The target is a serine/threonine protein kinase from Coriobacteriales, possibly just one domain of it. Its binding site is helical, with a hydrophobic patch bordered by charged side chains.

Target sequence: MDPFLSQVAVTAVTSAVSIAVGWAMGGIKGAAKERAQAKAESDRSREEARKEAAQDRETTHQILKTLLYCRLADMHRRYVVDGVPCTPADKQEAEEVFREYHDVLGGNGSGTALYKEIMAAHVA

The starting binder is a nanobody: QVQLQESGGGLVQAGGSLRLSCTASGRTSNIVLIGWFRQAPGKDREFVAAITWDSGATDNAGSVKGRFTISRDNAKNTVYLQMNSLKPEDTAVYYCAALAQVSPGSPLYSLYWGQGTQVTVSS

Co-folded model of the target and the binder:
Amino acid sequence: MDPFLSQVAVTAVTSAVSIAVGWAMGGIKGAAKERAQAKAESDRSREEARKEAAQDRETTHQILKTLLYCRLADMHRRYVVDGVPCTPADKQEAEEVFREYHDVLGGNGSGTALYKEIMAAHVA
Amino acid sequence: QVQLQESGGGLVQAGGSLRLSCTASGRTSNIVLIGWFRQAPGKDREFVAAITWDSGATDNAGSVKGRFTISRDNAKNTVYLQMNSLKPEDTAVYYCAALAQVSPGSPLYSLYWGQGTQVTVSS
Repeated sequence: MDPFLSQVAVTAVTSAVSIAVGWAMGGIKGAAKERAQAKAESDRSREEARKEAAQDRETTHQILKTLLYCRLADMHRRYVVDGVPCTPADKQEAEEVFREYHDVLGGNGSGTALYKEIMAAHVA
Repeated sequence: QVQLQESGGGLVQAGGSLRLSCTASGRTSNIVLIGWFRQAPGKDREFVAAITWDSGATDNAGSVKGRFTISRDNAKNTVYLQMNSLKPEDTAVYYCAALAQVSPGSPLYSLYWGQGTQVTVSS
């Protein structure tokens, strides 16, 4: 076997391995950049989702507060304005509605006034 | 549980009218009130009007007072929102919501939503 051909064959194999290693290292760096970009996008997406969830909770609280005020106003109409007898169970319901409205949801003074008049209504 | 189905949305010119319907099914005897809310693009869902199920007492947001009328037909388990003198700023998805007792006389409530109906008011 010609020594020169053996040396050329060894050099070609060494060069092909060096090229393949270089190509693999370049691919590894590209993949790391893509993972970092994907992570950054995922982090932004998760933060947007947390902000939307917090906004959704606040919106739901305002909706519930509005509807519970409407419920208190209806109970006030029934037991105070119309004079329907208010049982102890009815007063317990009014107390629970008011607690949710005022203590949980931060409802204010006009709901408090309605509640106080309901609780002063005659017991059946 | 309560199911709500809205209908009546659509495209209308400014100054026009639409009537939305919200039909309730399921345990409708537990409903204490029905409300309408709306959500315009980029804004929070806001209160429009509510009606009590038994008494028919109503409440309207100031922005729609005098233009929108909420009413009910309890025989059909249906609440209506009549929208008159519509303006481009009334453009939104309109949702009905039911506040219902968990059981008869319960102080605990559940909130149920319809899927929404689009109202678009062109200038």

All structures and outcomes here are computed, and none has been confirmed by experiment. Residues are numbered sequentially along each chain, without an antibody scheme.

At the start, the binder's framework residues Phe37, Phe47 and Trp113 join Leu33 of CDR1 and Leu99 and Leu111 of CDR3 in covering target Ile63, Leu64, Thr66 and Leu67. CDR1 also meets target Arg71, CDR2 meets target Asp74, and CDR3 reaches target Glu93, Glu96 and Val97.

Round 1. Annotation for Val32 to Ser with Thr52 to Phe: predicted to be strongly affinity-reducing. Binder Val32 rests against target Arg71 and binder Thr52 against target Asp74, but the variant cannot be placed reliably. Lost nonpolar contact or crowding by the ring could be responsible. The starting nanobody remains the working design.

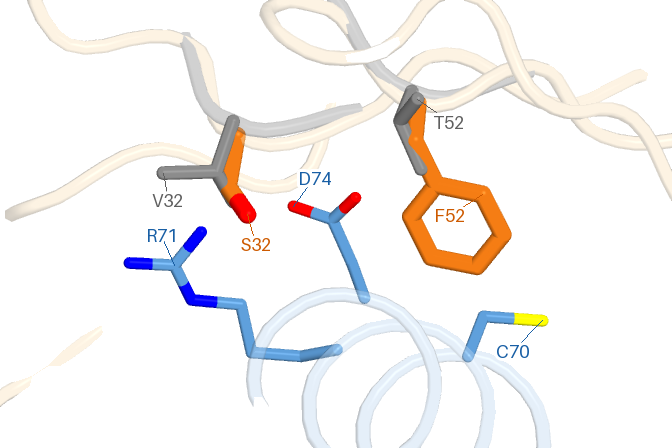
Val32 to Ser and Thr52 to Phe laid onto the earlier pose, with old side chains gray, new ones orange, and target Cys70, Arg71 and Asp74 blue. These views use one predicted model apiece and draw its polar contacts as dashes; only those that persist from model to model count as bonds in the text.

Round 2. Our model suggests that Ala50 to Gly with Asp59 to Asn greatly hinders recognition of the target. Both original CDR2 residues only graze target Cys70, and the variant's pose is uncertain. Such light contacts do not explain so large a loss.

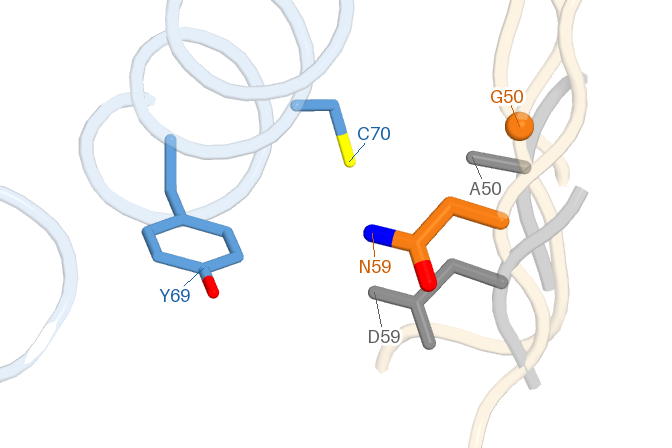
Ala50 to Gly and Asp59 to Asn, with target Tyr69 and Cys70.

Round 3. For the variant with Val32 to Ile and Leu108 to Gly, predicted binding improves. Binder Ile32 leans on target Arg71 as valine does, while position 108 in CDR3 has no lasting contact before or after. The pose shifts: binder Asp54 forms a salt bridge with target Arg71, and binder Ala57 and Leu99 meet target Asp74 and Leu68, respectively. Binder Tyr109 loses its hydrogen bond to target Arg71, and binder Arg45 and Pro107 leave target Ile63 and Glu96. Glycine may let the loop resettle, but neither edit is isolated. Both enter the working design.

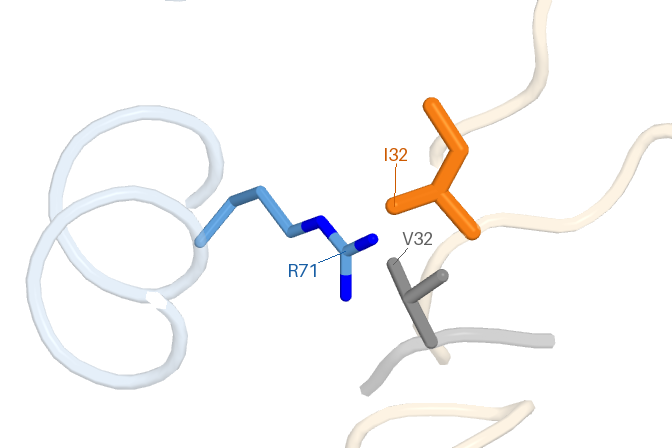
Val32 to Ile, with target Arg71.

Round 4. The variant with Ser55 to Val and Tyr109 to Asn is predicted to engage the target far less strongly than the working design. Beforehand, binder Ser55 hydrogen-bonds to target Asp74, and binder Tyr109 lies across target Leu68, Val97 and Glu100. No dependable pose emerges afterward, plausibly because valine lacks the hydroxyl, asparagine lacks the ring, or both.

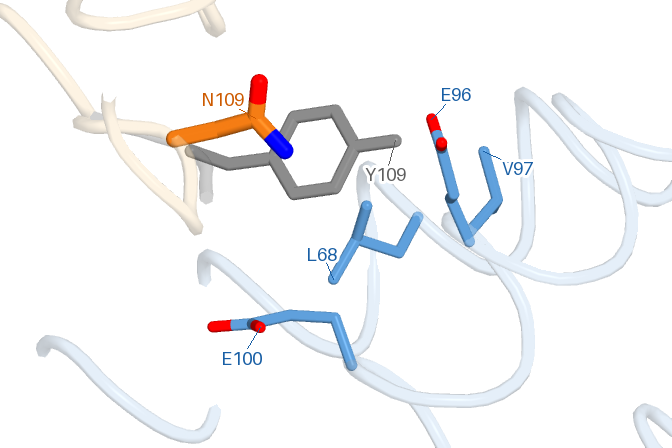
Tyr109 to Asn laid onto the earlier pose, with target Leu68, Glu96, Val97 and Glu100.

Round 5. Flagging Ser55 to Ala with Tyr109 to Trp: expected to be much looser than the working design. Binder Ala55 cannot keep the hydrogen bond and only brushes target Asp74 and Arg77. Binder Trp109 retains target Leu68 and Val97 but trades Glu100 for Glu96. The bridge from binder Asp54 to target Arg71 also goes, so the disturbance appears to spread beyond the edited positions.

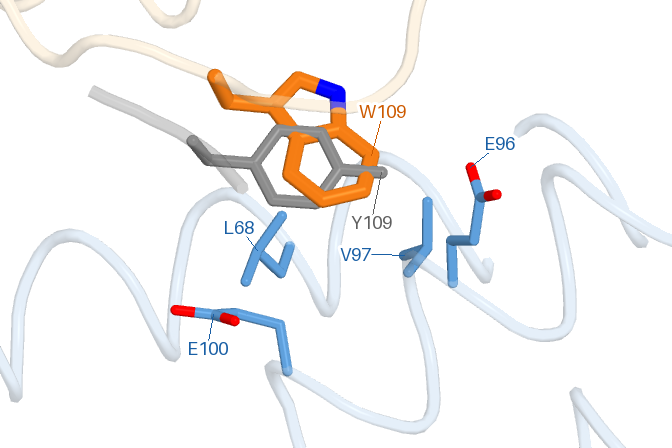
Tyr109 to Trp, with target Leu68, Glu96, Val97 and Glu100.

Round 6. Annotation for Asp54 to Asn with Leu111 to Tyr: affinity-reducing, as modelled. Without its charge, binder position 54 loses salt bridges to target Arg71 and Arg78. Binder Tyr111 keeps target Leu64 but contacts Thr60 in place of Ile63. Either change could account for the decline.

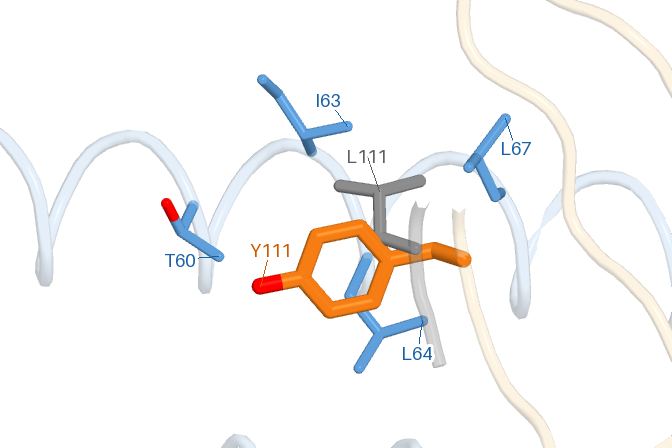
Leu111 to Tyr, with target Thr60, Ile63, Leu64 and Leu67.

Round 7. Our model suggests that Asp54 to Tyr with Tyr109 to His severely hinders recognition. The edits remove the charge facing target Arg71 and Arg78 and shrink the ring that covers target Leu68 and Val97. With no trustworthy pose, the new contacts are unknown.

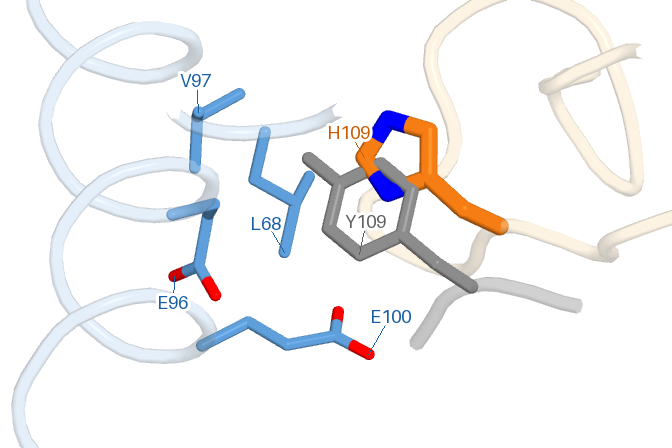
Tyr109 to His, with target Leu68, Glu96, Val97 and Glu100.

Round 8. With Ile32 to Val and Thr52 to Asn, computed binding persists about unchanged. Binder Val32 still touches target Arg71, and binder Asn52 adds a hydrogen bond to that arginine while staying against target Asp74. The edits may each be neutral or may cancel. Neither is kept.

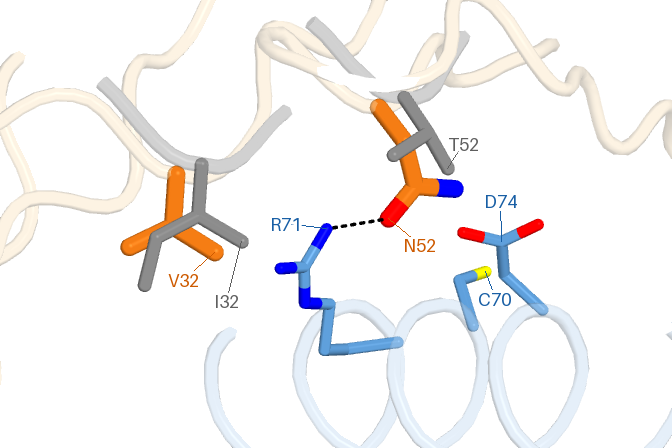
Ile32 to Val and Thr52 to Asn, with target Cys70, Arg71 and Asp74.

Round 9. The Thr52 to Leu variant is predicted to engage the target less strongly than the working design. Leucine keeps target Asp74 and reaches Arg71, but binder Ala57 and Leu33 lose their respective contacts with those residues. Its branched end may fit awkwardly here.

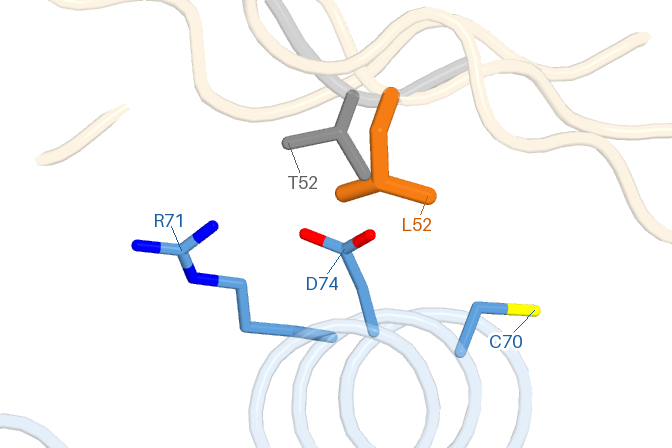
Thr52 to Leu, with target Cys70, Arg71 and Asp74.

Round 10. Flagging Gln101 to Arg with Tyr109 to Phe: expected to be tighter than the working design. Binder Gln101 only skims target Glu96, whereas arginine forms a salt bridge with it. Binder Phe109 keeps target Leu68, Val97 and Glu100 and adds Glu96. A positive charge plausibly suits this acidic stretch, and the tyrosine hydroxyl seems dispensable, though the credit cannot be divided. Both edits are carried forward.

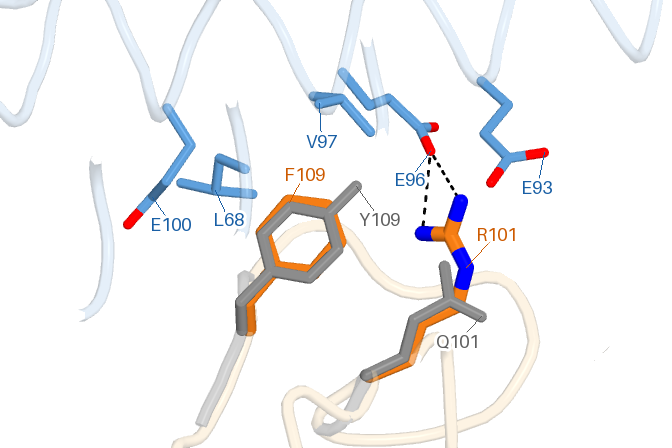
Gln101 to Arg and Tyr109 to Phe, with target Leu68, Glu93, Glu96, Val97 and Glu100.

Round 11. Annotation for Phe109 to Leu: predicted to be sharply affinity-reducing. Leucine retains only target Glu100, giving up Leu68, Glu96 and Val97, and binder Leu111 comes off target Ile63. This single edit suggests that hydrophobicity alone is insufficient, and that spanning this surface takes a broad, flat ring.

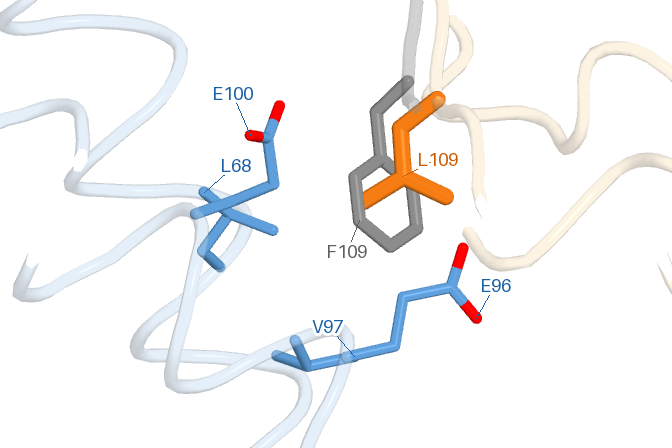
Phe109 to Leu, with target Leu68, Glu96, Val97 and Glu100.

Round 12. Our model suggests that Thr52 to Leu with Ser55 to Asn hinders recognition. Binder Asn55 preserves the hydrogen bond to target Asp74, and binder Leu52 again adds target Arg71. Binder Leu33 loses that arginine, and binder Phe47 loses target Cys70. The resemblance to round 9 points toward leucine as the cause.

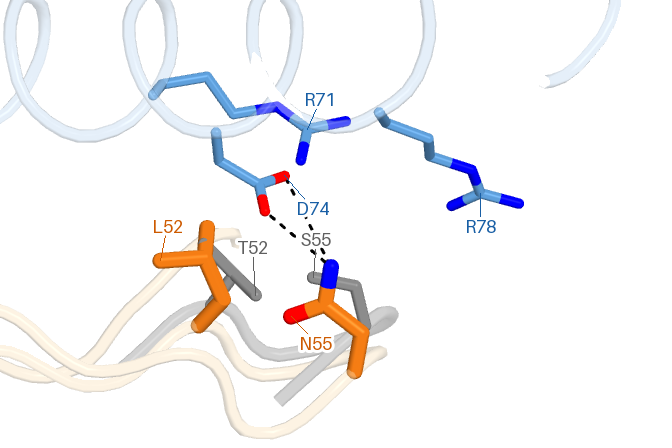
Thr52 to Leu and Ser55 to Asn, with target Arg71, Asp74 and Arg78.

Round 13. For the Asp54 to Glu variant, predicted binding stays about level. Binder Asp54 bridges to target Arg71 but also sits near the like charge of target Asp74, whereas glutamate makes no persistent contact. Binder Phe37, Arg45 and Leu111 pick up target Thr66, Thr59 and Thr60, respectively. These gains, or eased repulsion, may offset the lost bridge. The working design keeps aspartate.

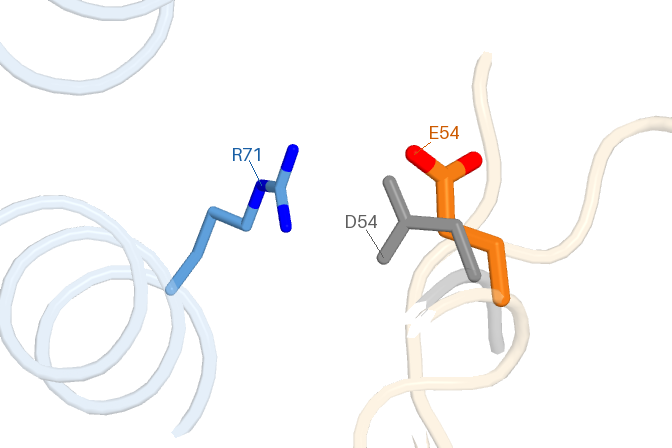
Asp54 to Glu, with target Arg71.

Round 14. The variant with Leu33 to Tyr and Phe109 to Lys is expected to engage the target far less strongly than the working design. Binder Leu33 nestles among target Leu67, Cys70 and Arg71, where tyrosine may be too large, and lysine replaces the ring over target Leu68 and Val97 with a charged chain. The variant has no reliable pose to check either idea against.

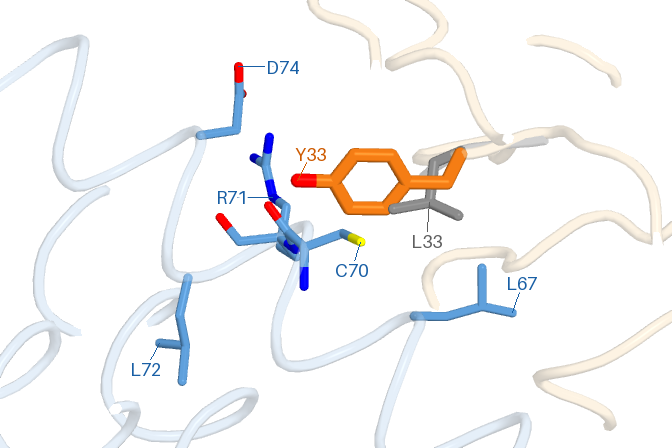
Leu33 to Tyr, with target Leu67, Cys70, Arg71, Leu72 and Asp74.

Round 15. Flagging Phe109 to Ser with Leu111 to Tyr: modelled as much looser than the working design. The edits remove the ring covering target Leu68 and Val97 and enlarge the residue on target Ile63 and Leu64, leaving the binder's placement unresolved. Round 11 makes the missing ring a likely contributor, although tyrosine may add to the loss.

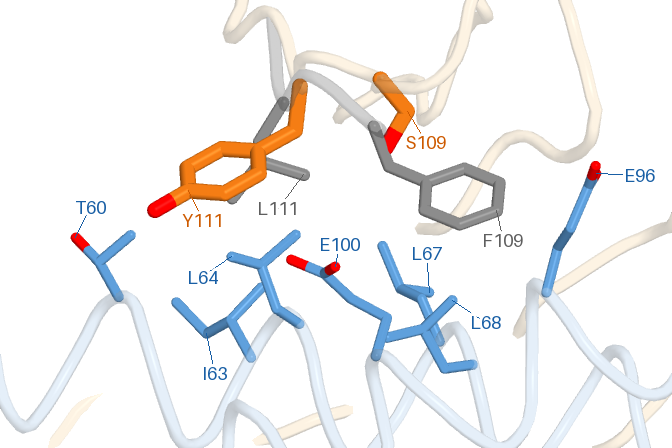
Phe109 to Ser and Leu111 to Tyr laid onto the earlier pose, with target residues including Ile63, Leu64, Leu68 and Glu100.

Round 16. Annotation for Asp54 to Trp: computed to be strongly affinity-reducing. The acid that pairs with target Arg71 is gone, and no convincing pose results. Because glutamate loses the same bridge at little apparent cost, tryptophan's bulk or lack of charge is the likelier problem.

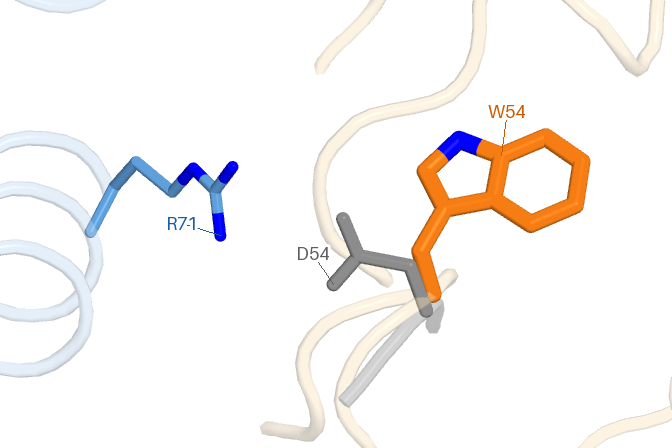
Asp54 to Trp, with target Arg71.

Round 17. Our model suggests that Thr52 to Met enhances recognition of the target. Where threonine meets only target Asp74, methionine stretches along Cys70, Arg71 and Asp74. The gain comes even though binder Leu33 leaves target Arg71 and binder Ser55 loses its hydrogen bond to target Asp74. A flexible, unbranched chain may follow this surface better than leucine can. The edit is kept.

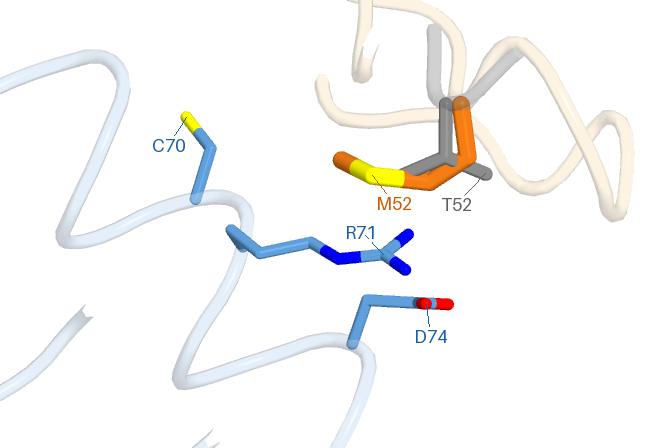
Thr52 to Met, with target Cys70, Arg71 and Asp74.

The best design overall carries Val32 to Ile, Thr52 to Met, Gln101 to Arg, Leu108 to Gly and Tyr109 to Phe. It is predicted to bind far better than the start, with a confidently modelled interface.

Final sequence: QVQLQESGGGLVQAGGSLRLSCTASGRTSNIILIGWFRQAPGKDREFVAAIMWDSGATDNAGSVKGRFTISRDNAKNTVYLQMNSLKPEDTAVYYCAALARVSPGSPGFSLYWGQGTQVTVSS

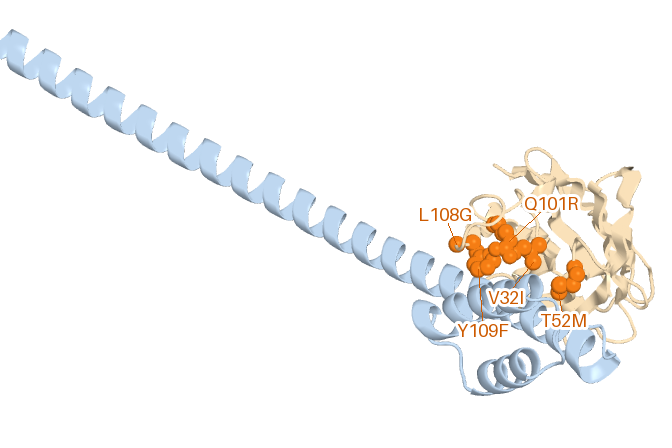
The whole final complex, with the target pale blue, the binder pale orange and side chains that differ from the start as orange spheres.

The predictions favor a binder that covers target Ile63, Leu64, Thr66, Leu67 and Leu68 with nonpolar side chains, here Leu33, Phe37, Phe47, Leu99, Leu111 and Trp113, although most of these are never varied. The clearest preference is for an aromatic ring at binder position 109, phenylalanine or tyrosine, over target Leu68 and Val97. Leucine there fares far worse, as do paired edits containing tryptophan, histidine, asparagine, lysine or serine.

Around that core, the predictions favor methionine at binder position 52, along target Cys70, Arg71 and Asp74, and an acidic residue at binder position 54. Binder Arg101 facing target Glu96, binder Ile32 on target Arg71, and Gly108 in CDR3 all belong to the best design, but each is supported only as part of a pair. The binder substitutions to avoid are leucine at 52, tryptophan at 54 and loss of the ring at 109. Phenylalanine at 52, alanine or valine at 55, and tyrosine at 33, 54 or 111 also look unfavorable, on the weaker evidence of paired edits.